The target is a pyridoxamine 5'-phosphate oxidase family protein from Streptacidiphilus.

Target sequence: MTTLPAQHLDRADALDLLATARTGRVIYTVAAMPAVWPSFFQVAPDGGVLLRTPAGSEPARAVGGTLVAFEADRLDDDGGGWCVTLLGRAVVSAGDGATGAVEIHILPEAVHGRLFPALADG

Starting nanobody, numbered sequentially along the chain: QVQLVESGGGLVQPGGRLRLSCAASGFTISPKLRQWYRQSPGTERELVAAIFSILSYTDYGDSVKGRFTISRDNAKTTVYLEMNSLKPEDTATYYCSAILNVATYWGRGTQVTVSS

Computed backbone of the complex, before any changes:
């Protein structure tokens, strides 16, 4: 019984996979503790992550000008799939003022992608 | 001009099979990530199958797993969807897509109808 090791993707392939997902999670620090915030997102033309969150939300207050991570994945029942982690500084800007939301743009300073082959026997 | 063109749709009886094709043209670098989606009237598009050519990675929607197979030709310009054990629920317009440099490209679709 043999499983193939996870394969690392180059940046362009990782970003193309990331663009297939609709949701992911921001990983950041608040009060010296790790925090995780799930969100819908889009991949920007620069390869970064764009997401919106309420202006009073924890990430809206916490992430601006800091280094954060963003992760998305898809795994099926047999263990096959992919994950992409993007690391970069977050820029928080006013989104549409009428909605009370801010836009968070996570710059694509490092991008890591992995493919997981399906488990051979199950 | 980049283009994705689906073919192979049609009318088939329950339990039958079809093979869809998607030809890609006009791309300066061939997209490695190719997908099939489908849409029935009144529903959102749903993922049917995906192939990422680097590891022959494939993925399938839950409702088609075990019945449908996605593949590529050796020239890497055409992607196929082999559809077996077709059910009336598989009736939909099937769309091919490609993702390259984080941009999504869509074909115009081909109709599959599974009916007595």

All structures and binding outcomes here are computed predictions, not measurements.

The first trial combines K32L in CDR1 with V102Q in CDR3. Under these substitutions, predicted binding is far worse, and the variant cannot be placed reliably on the target. In the starting design, K32 forms a salt bridge with target D13, while V102 rests against target L15 and V43. Leucine cannot supply that charge and glutamine brings a polar group to a nonpolar patch, so either could be responsible. The starting design remains the running best.

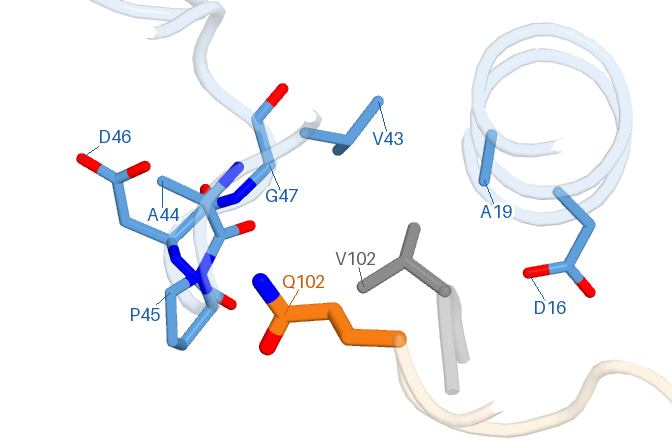
V102Q laid onto the earlier pose near target D16, A19 and V43, with the old side chain gray, the new one orange and target residues blue. Throughout, dashed lines are the polar contacts of just the one model drawn; a bond that most other predictions lack is treated as absent in the text.

The next trial pairs F52M in CDR2 with N101P. The predicted interaction suffers badly, and no dependable pose emerges. The binder's F52 lies against target D13 and L17, and N101 makes a backbone hydrogen bond to target D16. Methionine gives up the flat ring, while proline lacks a backbone NH and restricts the loop, both plausible costs. Neither is kept.

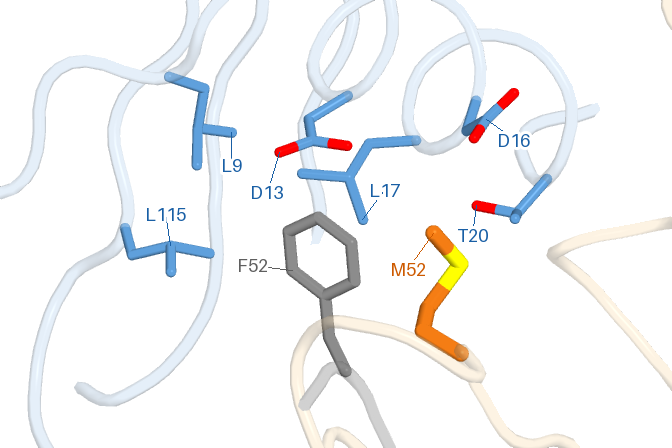
F52M among target L9, D13, L17 and L115.

Variant I54V/D59N, changed only in CDR2, behaves as an improved binder in the prediction. Where I54 only grazes target D13, V54 settles against target L115. The binder's D59 forms a salt bridge with target R74 but sits close to the like charge of target D76. Neutral N59 instead hydrogen-bonds to R74 and lies against it, and the binder's Y57 gains a hydrogen bond to D76. Relieving the repulsion may be worth more than the salt bridge, though valine could share the credit. This becomes the running best.

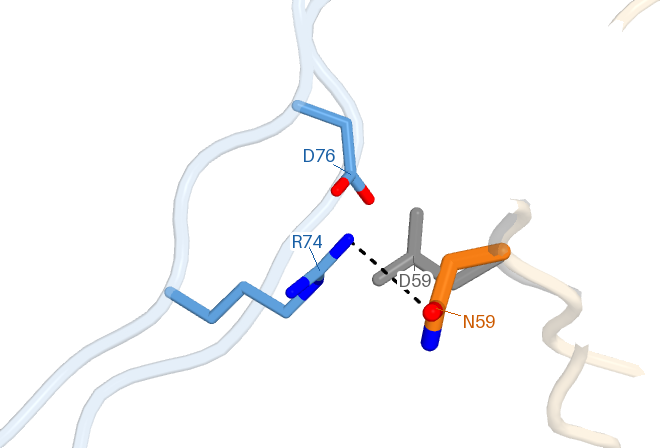
D59N beside target R74 and D76.

Against the target, the L55D/N59S/N101K form is predicted to perform far worse than the running best, with no trustworthy placement. The binder's L55, in CDR2, normally contacts target Q7 and L115, and aspartate is a poor partner for a leucine. Serine also shortens the side chain facing target R74, and lysine adds charge at the position whose backbone binds target D16. All are discarded.

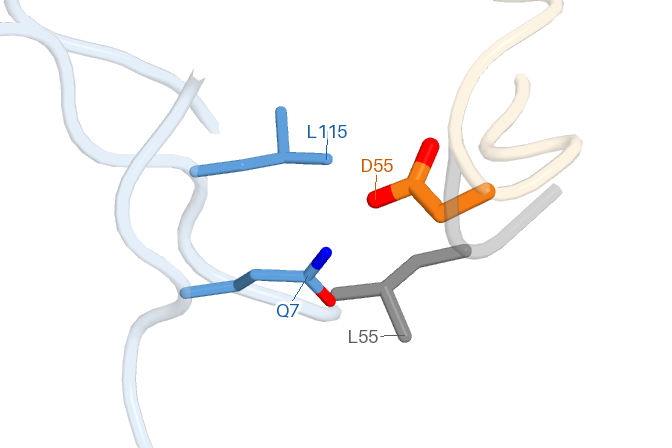
L55D laid onto the earlier pose near target Q7 and L115.

Under L33K, V54I and Y57W, computed binding is much worse and the pose is uncertain. Lysine replaces a CDR1 leucine that lies against target D16 and L17, and isoleucine reverses the earlier change at binder position 54. Tryptophan lacks the hydroxyl that Y57 can offer target D76, and it may be too bulky for the surface formed by target G81, W82 and L115. The running best stands.

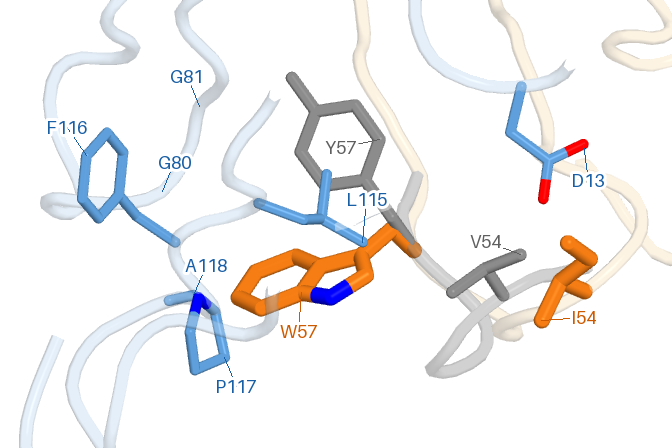
Y57W and V54I laid onto the earlier pose near target D13, G81 and L115.

The interaction between the target and the L55T/I99N variant is predicted to suffer heavily, leaving no credible pose. The binder's L55 covers target Q7 and L115, and I99 in CDR3 leans on target D16. Both replacements are more polar, so a loss of nonpolar contact is a reasonable explanation. They are not carried forward.

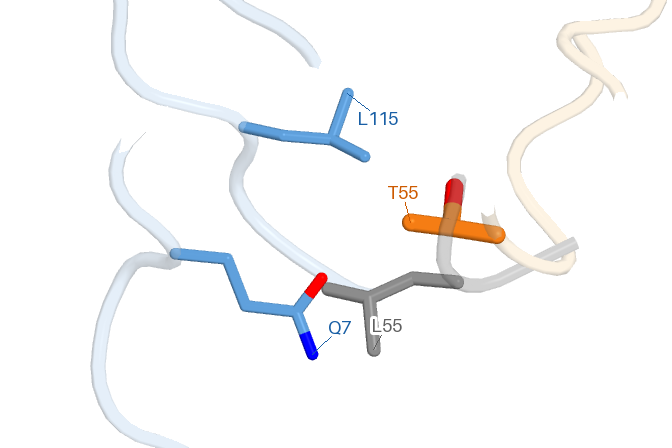
L55T next to target Q7 and L115.

Variant S56D/L100Q/V102L is modelled as an improved binder. Position 56 in CDR2 has no lasting target contact before or after, and position 100 in CDR3 still only brushes target D16. L102 keeps valine's contacts with target L15 and V43 and its backbone hydrogen bond to D16, while the binder's F52 gains contact with target L9. The longer leucine may fill its patch better, but no substitution is tested alone. All three enter the running best.

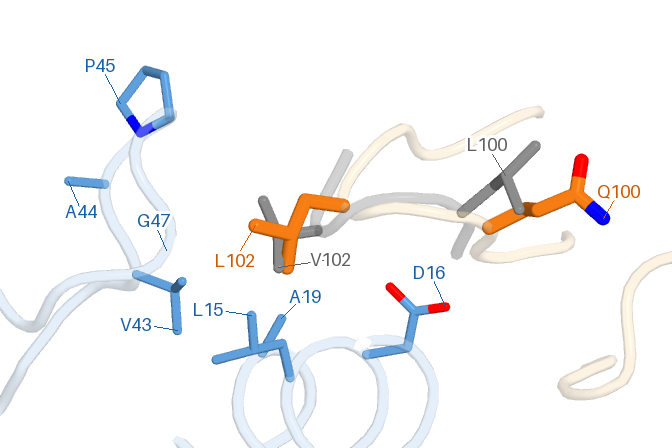
V102L and L100Q near target L15, D16 and V43.

Against the target, the L33I/I99S form is expected to perform far worse than the running best, and its position is unresolved. Both original residues touch the target helix at D16, with L33 also reaching target L17. Isoleucine branches closer to the backbone than leucine, and serine removes most of the side chain at 99, so the fit to the helix may be spoiled. Both are dropped.

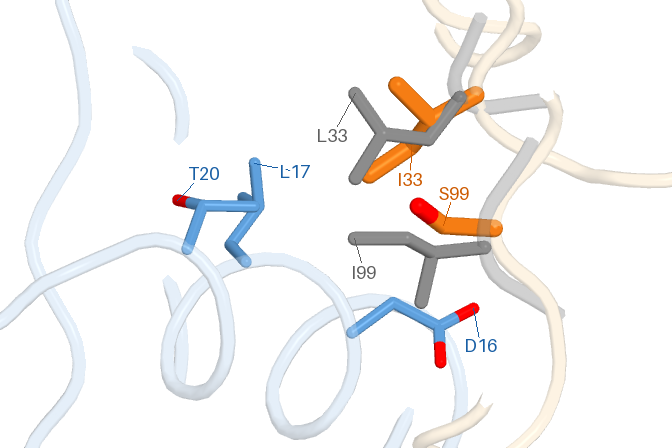
L33I and I99S facing target D16, L17 and T20.

Under K32F, V54I and L102G, predicted binding falls sharply, with no reliable pose. Phenylalanine cannot replace the salt bridge from K32 to target D13, and glycine leaves no side chain to cover target L15 and V43. Either loss could outweigh the small enlargement of V54 beside target L115. The running best is unchanged.

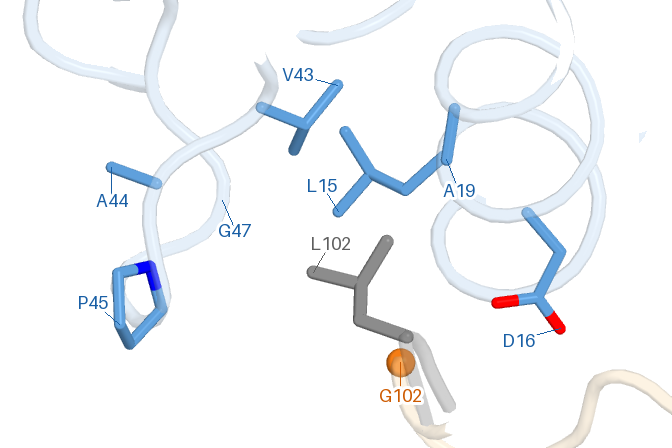
L102G laid onto the earlier pose near target L15, A19 and V43.

The interaction between the target and the V54P/N59D/Q100L/L102V variant suffers in the prediction. P54 loses valine's contact with target L115. D59 restores the salt bridge to target R74, but also the like charge near target D76, and the hydrogen bond from the binder's Y57 to D76 disappears. The binder's F52 also loses target L17. L100 remains marginal, and V102 keeps leucine's contacts while adding target A19, which suggests that the trouble lies in CDR2. The variant is set aside.

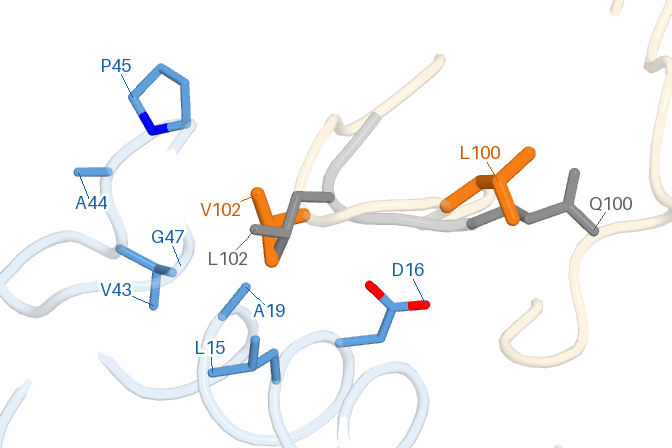
L102V and Q100L near target L15, D16, A19 and V43.

Variant Y57K/N59H comes out as a severely compromised binder in the model, without a settled pose. Lysine might seem a good partner for target D76, but it sacrifices the ring that Y57 spreads over target G81, W82 and L115. Histidine also puts a bulkier group where N59 meets target R74. Neither is retained.

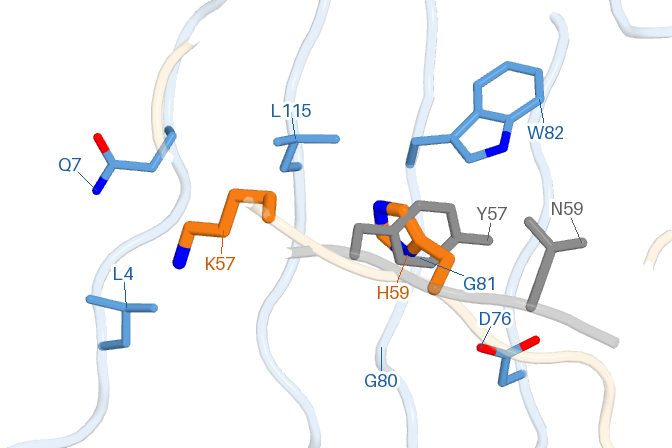
Y57K and N59H near target D76, G81, W82 and L115.

Against the target, the L33K/L55R/L102F form is predicted to do much worse than the running best, and it cannot be positioned with confidence. The first two substitutions put charged side chains where the binder's leucines meet target L17 and L115. Phenylalanine at 102 stays nonpolar but may crowd target L15 and V43. All three leucines stay.

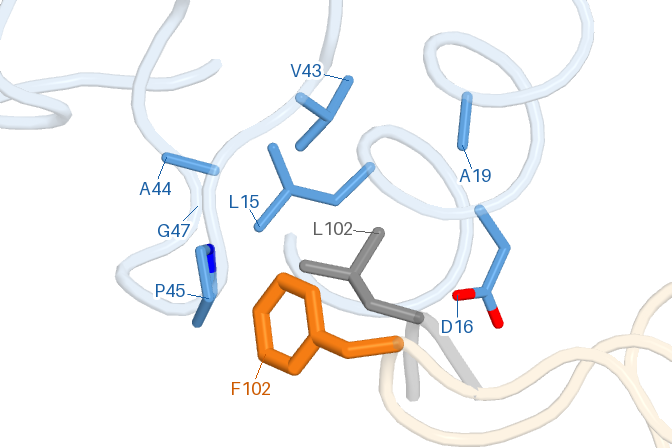
L102F laid onto the earlier pose near target L15, A19 and V43.

Under K32D, L55F, Y57F and T58V, modelled binding is far worse and no clear pose is found. Aspartate at 32 would turn attraction to target D13 into repulsion. F57 has no hydroxyl for target D76, and F55 adds bulk beside target Q7 and L115. T58 has only a glancing contact with D76, so it seems the least likely cause. None is adopted.

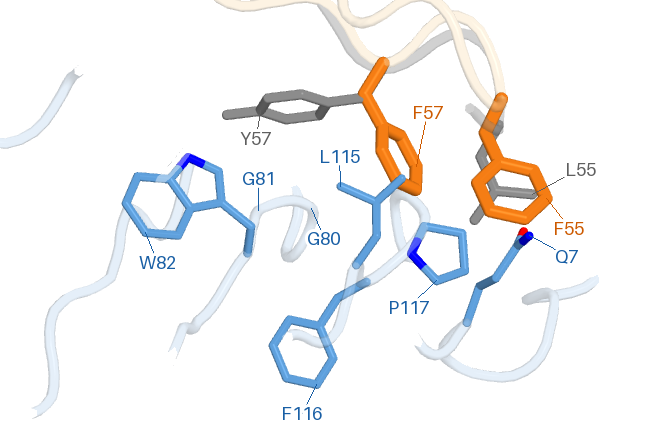
Y57F and L55F laid onto the earlier pose near target Q7, G81, W82 and L115.

The predicted interaction between the target and the L33M/F52Y/L55A/N59S variant suffers greatly. M33 keeps target L17 but trades D16 for D13. Y52 holds target L9 and L115 but loses D13 and L17, and the short A55 scarcely reaches target Q7 and L115. The binder's V54 loses L115 too, and Y57 loses its hydrogen bond to target D76. S59 hydrogen-bonds to target R74 and D76, and I99 gains target T20, but these gains apparently cannot offset the thinner nonpolar contact. The running best holds.

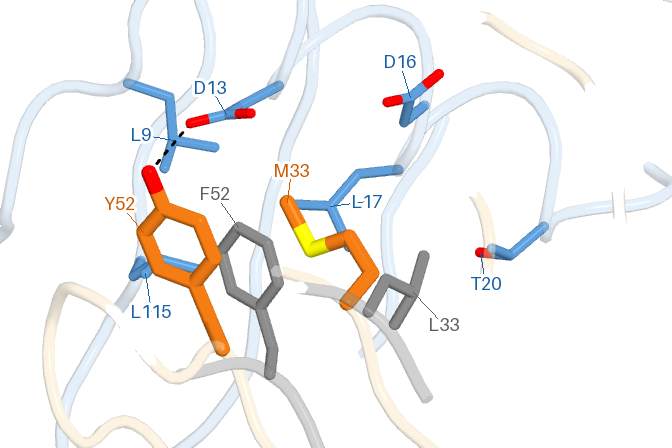
F52Y and L33M among target L9, D13, D16, L17 and L115.

Variant V54I/N59D/Q100K/N101H is computed to be a badly compromised binder. I54 keeps target L115 and adds Q7, K100 only skims target D16, and H101 preserves the backbone hydrogen bond to it. D59 again pairs with target R74 while sitting near target D76, and again the binder's Y57 loses its hydrogen bond. That repetition casts suspicion on aspartate, although the contacts do not explain the size of the drop. The set is not kept.

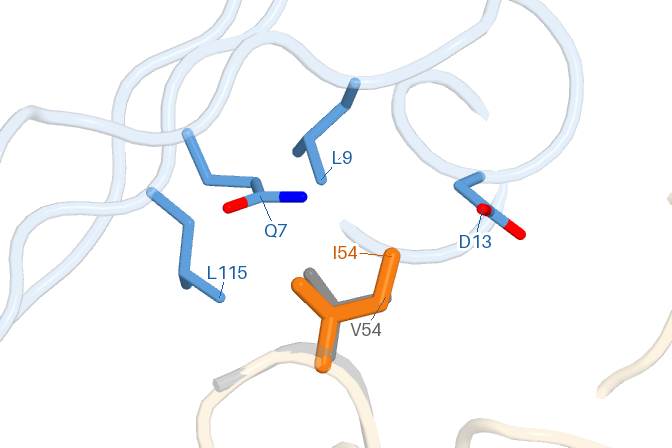
V54I near target Q7, L9, D13 and L115.

Against the target, the V54S/I99R/Q100K form performs far worse than the running best in the prediction. S54 leaves target L115 and only grazes D13, while K100 makes no lasting contact. R99 forms a salt bridge with target D16 and touches A19, but the pose shifts. The binder's E44 now pairs with target R22, F52 reaches D16 and L55 reaches L9. Meanwhile K32 no longer nestles against target D13, L33 loses target L17 and F52 loses target L9. New salt bridges seem a poor exchange for the original fit, and the variant is dropped.

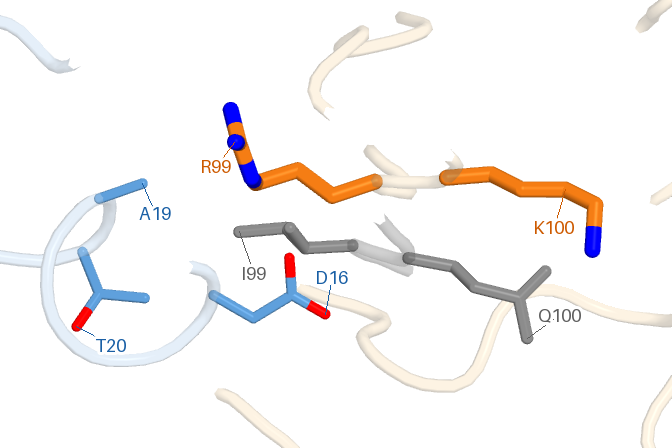
I99R and Q100K near target D16, A19 and T20.

Under R34M, Q35L, N101H and A103V, predicted binding is better. M34 in CDR1 and V103 in CDR3 make no persistent target contact, like the residues they replace. L35 only brushes target T20, as glutamine does, and H101 keeps the backbone hydrogen bond to target D16. The contacts do not explain the gain, which might come from better support for the binding loops. All four join the running best.

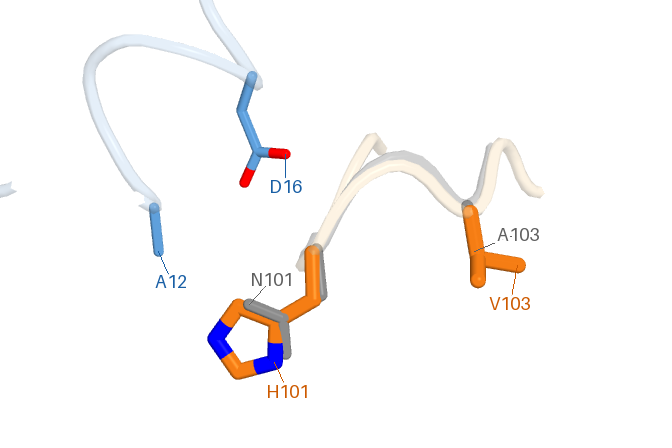
N101H and A103V near target A12 and D16.

The interaction between the target and the L35H/Q100T variant is predicted to suffer. Before and after, binder position 35 makes only faint contact with target T20, and position 100 with target D16. The contacts offer no explanation, and neither substitution is kept.

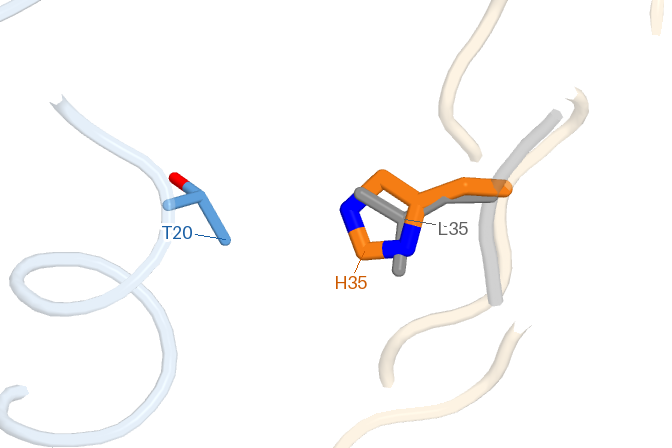
L35H beside target T20.

The overall best design carries R34M, Q35L, I54V, S56D, D59N, L100Q, N101H, V102L and A103V. It is predicted to bind far better than the start, with a confidently modelled interface.

Final sequence: QVQLVESGGGLVQPGGRLRLSCAASGFTISPKLMLWYRQSPGTERELVAAIFSVLDYTNYGDSVKGRFTISRDNAKTTVYLEMNSLKPEDTATYYCSAIQHLVTYWGRGTQVTVSS

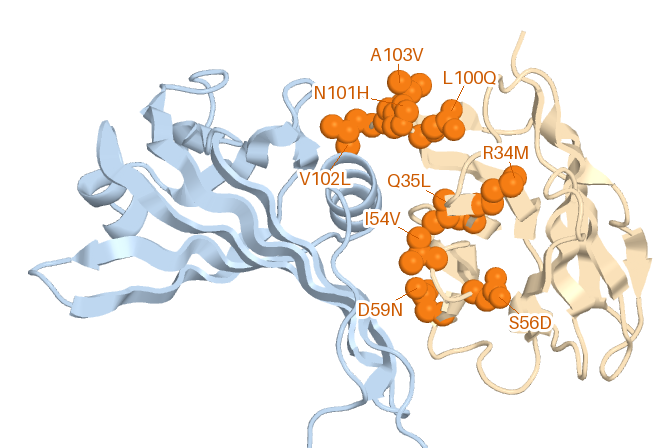
The final complex, with the target pale blue, the binder pale orange and side chains that differ from the start as orange spheres.

The predictions favor a binder that covers the target's helix around D13 to L17 and the neighboring surface around L115. Along the helix, they favor positive K32 opposite target D13, with nonpolar L33 and I99 against target D16 and L33 also reaching L17. Binder positions 101 and 102 hydrogen-bond to D16 through the backbone, which both asparagine and histidine allow at 101. Position 102 suits a medium aliphatic side chain, leucine or valine, against target L15 and V43.

In CDR2, they favor nonpolar F52, V54 and L55 around target L115, with F52 also spanning target L9, D13 and L17. Y57 supplies a ring for target G81, W82 and L115 and a hydrogen bond to D76, and neutral N59 suits the oppositely charged target pair R74 and D76. The framework adds salt bridges from E44 to target R22 and from K65 to target D77, and a backbone hydrogen bond from Y60 to target R74.

The predictions disfavor removing the positive charge at binder position 32, placing aspartate at 59, replacing F52 or Y57, and making the nonpolar contacts charged, polar or much smaller. Because every trial combines substitutions, these preferences are inferences from groups of changes.